# Designing a nanobody against a DUF2218 domain

The site on this DUF2218 domain-containing protein from Microbacteriaceae posed a problem of mixed chemistry. Hydrophobic side chains and glycines on its strands lay among arginines and acidic residues, with a helix alongside. A binder had to cover the nonpolar surface without stranding the charges around it.

Target sequence: MLALTATVRPTDSSLPLVLLRERLHRFEHVPVAPNRTMVLIQGVGRVLVRDEVTTLRLDAVARYEDMLDTIRAVITKEVAGSVLPESRDGLTLTWERPHTVPVELR

Starting nanobody: QVQLVESGGGLVRTGGSLRLSCAASGSIFADNPVKWYRQAPGLQREWIATIGVFGRTKYASSVEGRFTGSRENEETVYLYLNNLEPEDTAVYYCEVYDAYRKKNYWGQGTQVTVSS

Backbone model:
Amino acid sequence: MLALTATVRPTDSSLPLVLLRERLHRFEHVPVAPNRTMVLIQGVGRVLVRDEVTTLRLDAVARYEDMLDTIRAVITKEVAGSVLPESRDGLTLTWERPHTVPVELR
Amino acid sequence: QVQLVESGGGLVRTGGSLRLSCAASGSIFADNPVKWYRQAPGLQREWIATIGVFGRTKYASSVEGRFTGSRENEETVYLYLNNLEPEDTAVYYCEVYDAYRKKNYWGQGTQVTVSS
């Protein structure tokens, strides 16, 4: 099991984070706790979406590195799609390799 | 490279029950749904159940209410066959379509025979 963590922060208002959450819910998903949703990218991997006060944290797992790269590309596309044209409101996206994987993904 | 193996078939009387298993040689069930099919002699293979990654199940009308699918973990799923009838006699197969690699994986099948 390979893992990658994304942190998504708004540059201004939280509207793009709301839009991102809605876009991620277009994938098959189930709630697993308050403010925690498991999202399926079928055949590729799973993403735990943690809704924090000022950020959205995405913990992704996959069987292989190329699948994890695919998850990165999917999330990058959804983040870009959550920003309205000509709006000052944007998102920043950063990635890291986590030390541990949340229990919901094990 | 992925292998699926069905087991749990056998001879059972009308009204009886069996539990079929589908085992994978990897964690492919972690991110792919599993489908069950059956093929009676001289007939086309027919879909009977789908077990989703998050546990949702769907069934063909011919088996709904009698068959129940479940997943044990990322490598094993079950199909519980209840109130079996002679018409359920078939070879039962599990299948995964890996959308990432665009490839179907099938097990070898397990025979279920329902006697009067």

Residues are numbered sequentially along each chain, not by an antibody convention. All structures and binding changes described here were computational predictions, not observations.

In the starting model, the nanobody's CDR1 met the target around Gly43 and Arg63, CDR2 lay across the strands near Leu40, and CDR3 reached the helix at Asp66. Each design was made from the best one so far, the working design, and compared with it.

1. With F54Y and Y100G, predicted engagement of the target waned sharply. The binder's Phe54, in CDR2, had rested on a patch formed by the target's Glu28, His29, Val30, Met38, Val39 and Leu40. Its Tyr100, in CDR3, had hydrogen-bonded to Asp66 and lain against Met67 on the target helix. The variant could not be placed reliably, so either the added hydroxyl at 54 or the missing ring at 100 could have been responsible.

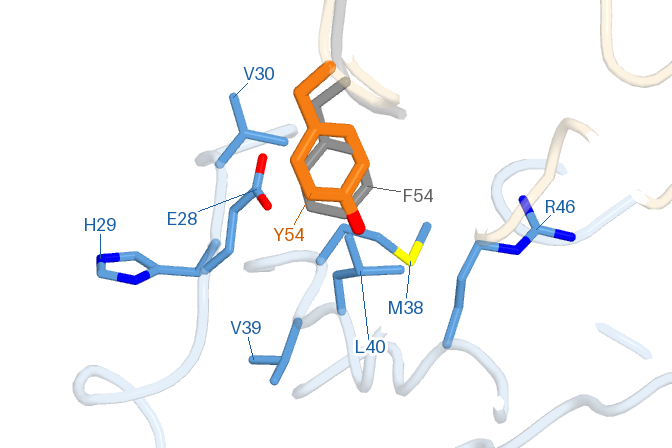
F54Y beside target Glu28, His29, Val30, Met38, Val39 and Leu40, with the old side chain gray, the new one orange and the target's residues blue. Dashes in these pictures mark polar contacts in a single prediction; the text counts only contacts that most of the models share.

2. Grafting F54E and R101P onto the working design greatly loosened its modelled grip, leaving no dependable pose. Glutamate would have brought a charge to a largely nonpolar patch, close to the target's own Glu28. The binder's Arg101 had only grazed target Tyr64 and Met67, but proline could have distorted the CDR3 backbone.

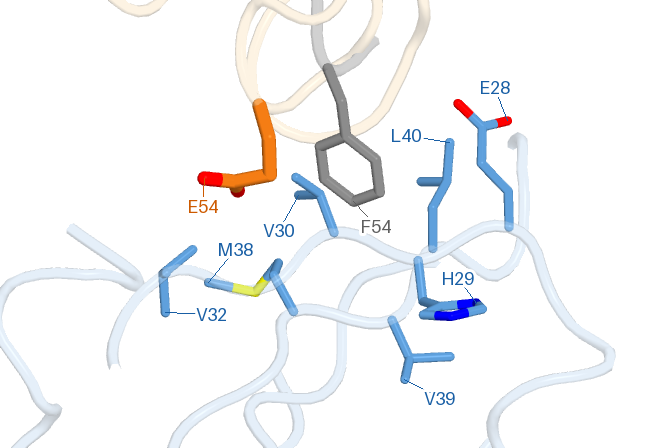
F54E with target Glu28, His29, Val30, Met38, Val39 and Leu40.

3. Y100K likely made the nanobody a looser binder. Lysine formed a salt bridge with target Asp66 and still touched Met67. Elsewhere the interface shifted: the target's Arg46 gained bonds to the binder's Ala30 and Asp31 but lost its salt bridge to framework Glu74, Asp31 left target Val44, and the binder's Val53 gained a backbone hydrogen bond to target Glu28. An exposed ion pair apparently could not replace a ring lying against the helix.

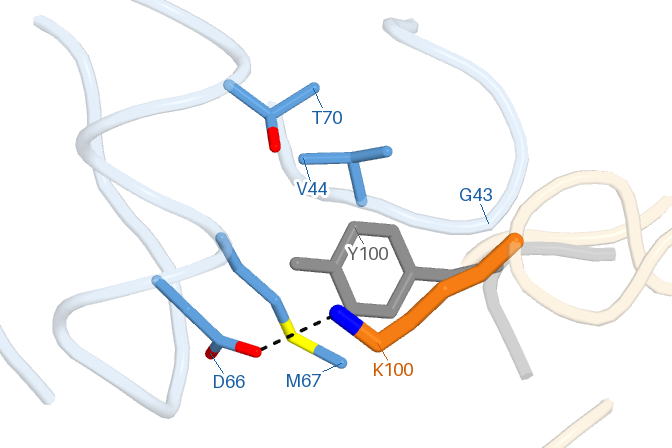
Y100K with target Val44, Asp66, Met67 and Thr70.

4. Predicted affinity following D31E and Y100L turned out lower, and the pose was uncertain. The binder's Asp31, in CDR1, had lain along target Gly43, Val44 and Gly45, making a backbone hydrogen bond to Gly43 and a salt bridge to Arg63. Glutamate kept the charge but may have been too long for that arrangement, while leucine at 100 offered neither ring nor hydroxyl.

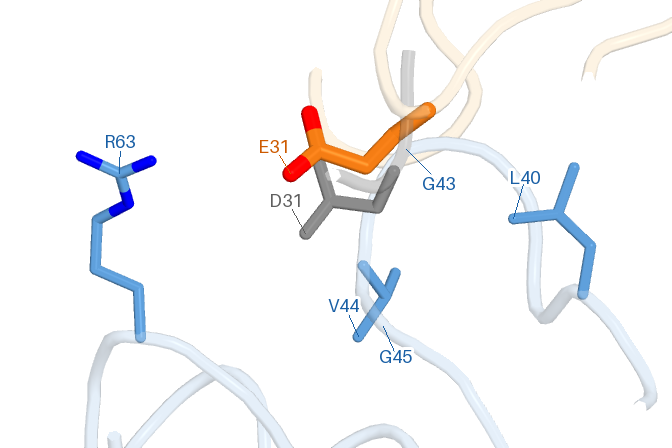
D31E with target Gly43, Val44, Gly45 and Arg63.

5. Modelled engagement by the D31H, R101N variant fell steeply, and no convincing complex emerged. Histidine removed the carboxylate that had paired with target Arg63 and added bulk beside the glycines. Since the binder's Arg101 had made so little contact, position 31 was the likelier cause, though it was not tested alone.

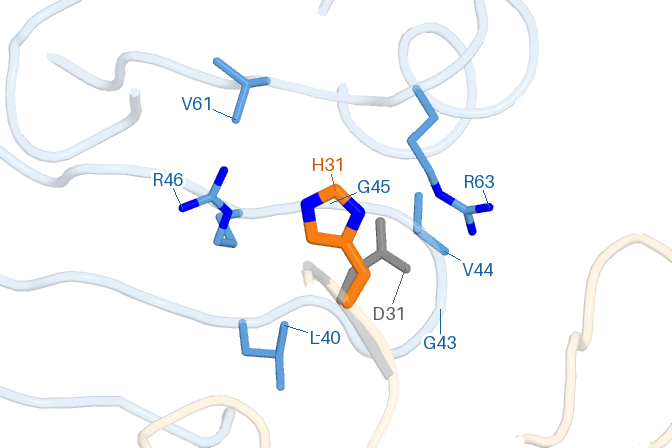
D31H laid onto the earlier design's pose, with target Gly43, Val44, Gly45 and Arg63.

6. Introducing D31S, F54Q and R56G greatly weakened the predicted grip. Serine could not keep the salt bridge to target Arg63, and glutamine replaced the CDR2 ring with a polar amide. The binder's Arg56 had merely brushed target Glu28, His29 and Val30. With no trustworthy pose, the loss could not be divided among the three.

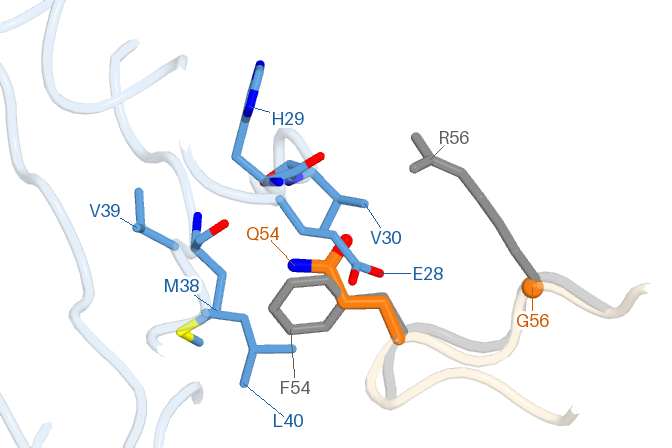
F54Q and R56G laid onto the earlier design's pose, with target Glu28, His29, Val30, Met38 and Leu40.

7. V53F with Y100F was predicted to give a looser binder. Phe53 touched target Leu40, as valine had, and neighbouring Phe54 lost contact with target Val39. Phe100 lay against target Asp66, Met67 and Thr70 but could not hydrogen-bond to Asp66. New contacts from binder Ser27 to target Arg63 and from binder Arg56 to target Glu28 did not compensate. Crowding in CDR2 and the missing hydroxyl were both plausible causes.

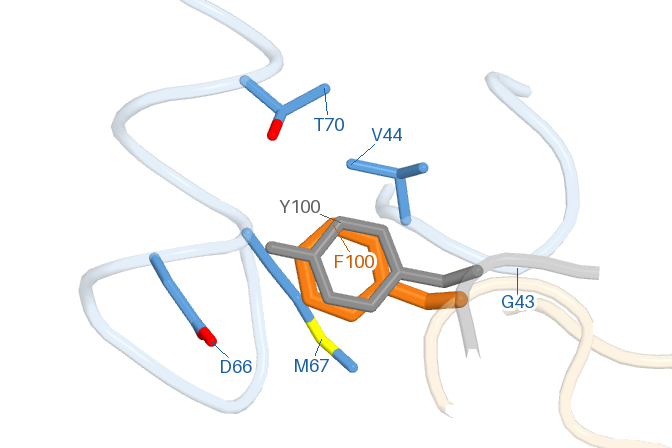
Y100F with target Val44, Asp66, Met67 and Thr70.

8. After F54V, R56E and Y100F, computed affinity was far lower and the binding mode unresolved. Valine was hydrophobic but probably too small to span the patch that Phe54 had covered. Glutamate at 56 would have put a like charge near target Glu28, and position 100 again lacked its hydroxyl.

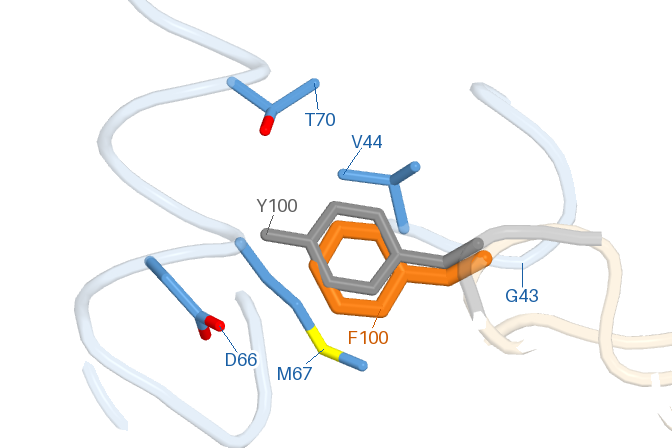
Y100F with target Gly43, Val44, Asp66, Met67 and Thr70.

9. For the D31N, F54K and Y100F variant, predicted engagement dropped sharply. Asparagine kept the size of aspartate without its charge, and lysine would have set a flexible cation on the target's nonpolar strands. All three CDRs were altered and no reliable pose resulted, so no single cause stood out.

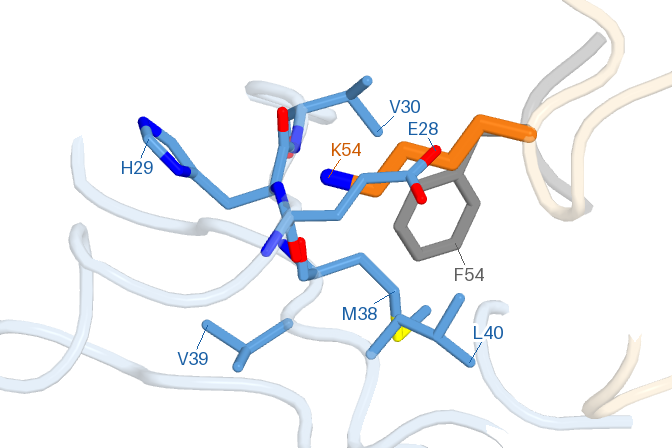
F54K laid onto the earlier design's pose, with target Glu28, His29, Val30, Met38, Val39 and Leu40.

10. Adding D31E, F54A and Y100F loosened the modelled grip severely, again without a credible pose. Alanine would have left most of the patch around target Val30 and Leu40 uncovered. The decline exceeded that of design 4, which also carried D31E. This was consistent with a cost at 54, although the two also differed at 100.

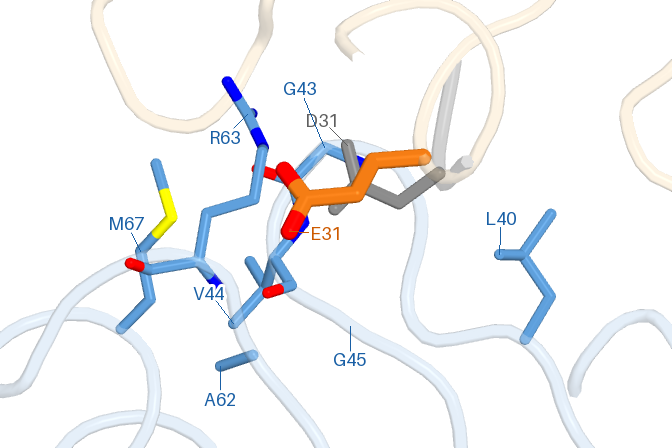
D31E laid onto the earlier design's pose, with target Gly43, Val44, Gly45 and Arg63.

11. Y100H and R101Y likely made the nanobody a tighter binder, and this became the working design. His100 kept the hydrogen bond to target Asp66 and the contact with Met67, and also reached Tyr64. Tyr101 itself only skimmed Tyr64. Meanwhile the target's Arg63 gained a contact with binder Ile28 and a salt bridge with binder Asp98. Removing Arg101 may have eased the approach of CDR3 to that positive charge, but the substitutions were not separated.

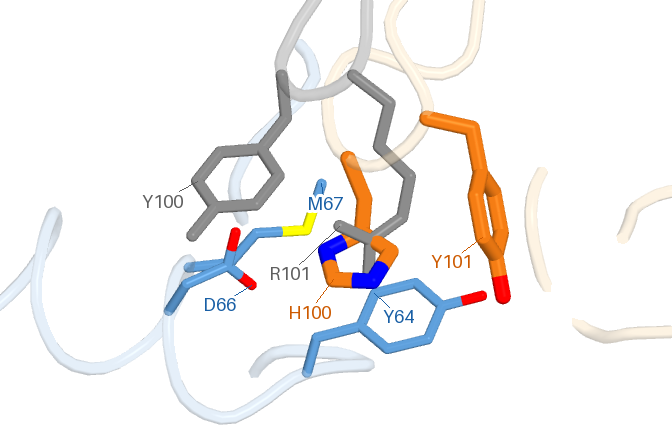
Y100H and R101Y, with the old binder laid onto the new pose, beside target Tyr64, Asp66 and Met67.

12. Predicted affinity following A30F turned out higher, and the substitution was carried forward. Alanine at this CDR1 position had scarcely reached target Leu40 and Arg46. Phenylalanine settled against Met1, Gly45, Arg46 and Val61, with a backbone hydrogen bond to Arg46. The ring probably filled the space left open over the target's Gly45. In CDR3, Tyr101 gained contact with target Met67 while His100 lost Tyr64.

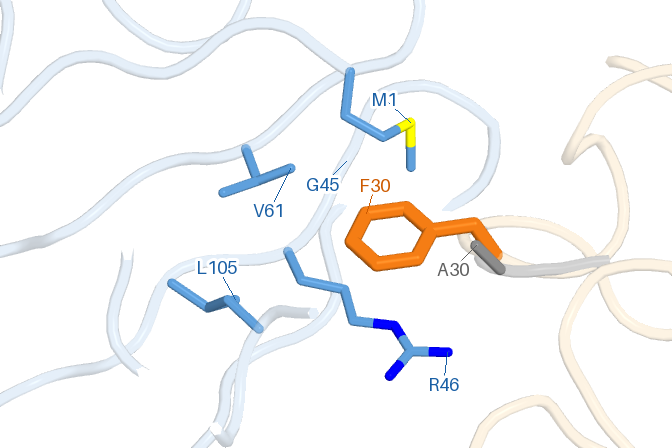
A30F with target Met1, Gly45, Arg46, Val61 and Leu105.

13. With S27D and H100Y, modelled engagement intensified, and both were kept. Asp27, in CDR1, retained serine's contact with target Arg63 and added Met1. Its charge may have suited the nearby arginine, although no salt bridge appeared. The restored Tyr100 made the same contacts with target Asp66 and Met67 as histidine had, so the contacts did not reveal which substitution mattered.

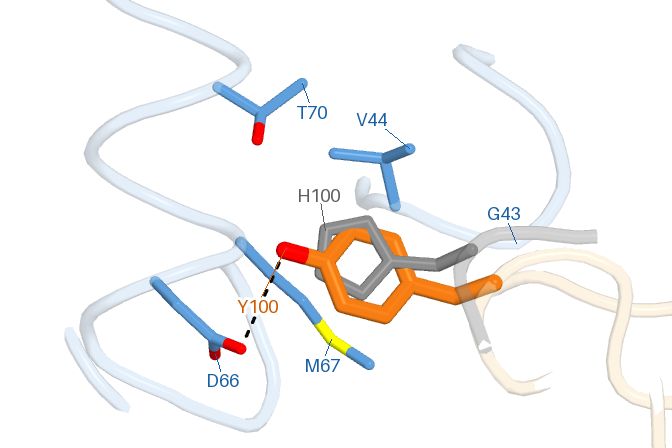
H100Y with target Val44, Asp66, Met67 and Thr70.

14. Grafting D31N, F54Y and Y101M onto the working design greatly loosened its predicted grip, and the pose became unreliable. The variant gave up the charge that had paired with target Arg63, added a hydroxyl at the nonpolar strand patch, and removed the ring resting on target Met67. The earlier gains did not offset this combination.

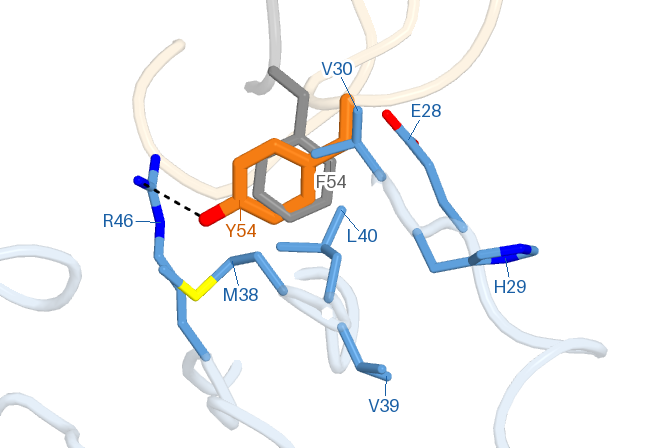
F54Y with target Glu28, His29, Val30, Met38, Val39 and Leu40.

15. Y97N, A99D and K102G likely made a tighter binder, which became the working design. None of the new CDR3 residues touched the target steadily, and of the old ones only Ala99 had grazed target Gly43. Their neighbours changed instead: Tyr100 gained contact and a hydrogen bond with target Thr70 in place of its earlier bond to Asp66, while Tyr101 now hydrogen-bonded to Asp66. The benefit was presumably indirect, through the loop's shape or its more negative charge.

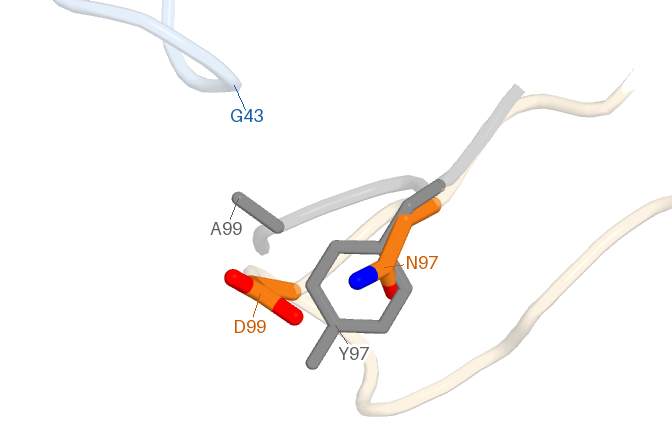
A99D and Y97N with target Gly43.

16. Computed affinity following D27Y, F29S and F54Y was far lower, with no secure placement of the binder. Position 27 lost its acid beside target Arg63, and the binder's Phe29, though only marginally in contact with target Arg46, may have supported CDR1. F54Y had now accompanied a large predicted loss with three different sets of partners, which cast suspicion on its hydroxyl without isolating it.

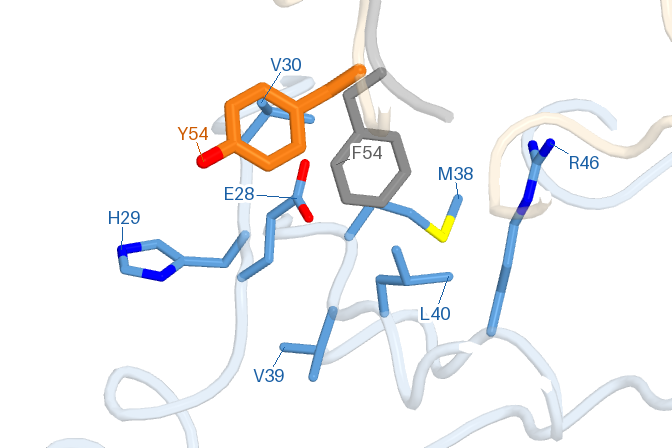
F54Y laid onto the earlier design's pose, with target Glu28, His29, Val30, Met38, Val39 and Leu40.

The best overall was design 15, carrying S27D, A30F, Y97N, A99D, R101Y and K102G. It was predicted to bind far better than the start, with a confidently modelled interface.

Final nanobody: QVQLVESGGGLVRTGGSLRLSCAASGDIFFDNPVKWYRQAPGLQREWIATIGVFGRTKYASSVEGRFTGSRENEETVYLYLNNLEPEDTAVYYCEVNDDYYGKNYWGQGTQVTVSS

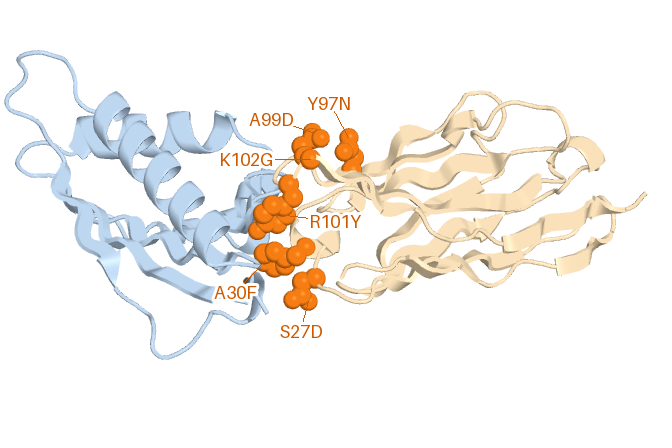
The whole final complex, with the target pale blue, the binder pale orange and side chains that differ from the start as orange spheres.

The predictions favored aromatic rings on the target's nonpolar surfaces and acids beside its arginines. On the strands, that meant the binder's Phe54 over the patch around Val30, Met38 and Leu40, and its Phe30 against Gly45 and Val61, the only gain traced to a single substitution. Around target Arg63 they favored a short acid at binder position 31, supported by Asp98 and perhaps Asp27. The binder's Glu74 paired with target Arg46, although its Arg71 remained as a like charge nearby.

At the helix, they favored rings able to hydrogen-bond, with the binder's Tyr100 and Tyr101 covering target Met67 and bonding to Thr70 and Asp66. Histidine at 100 also featured in an improved design, whereas lysine there weakened predicted binding despite its salt bridge. Every design that replaced Phe54 or Asp31 fared worse, even with conservative replacements, though always alongside other changes. The predictions therefore favored leaving those two intact, keeping a hydrogen-bonding ring at 100, and seeking gains at underfilled positions nearby.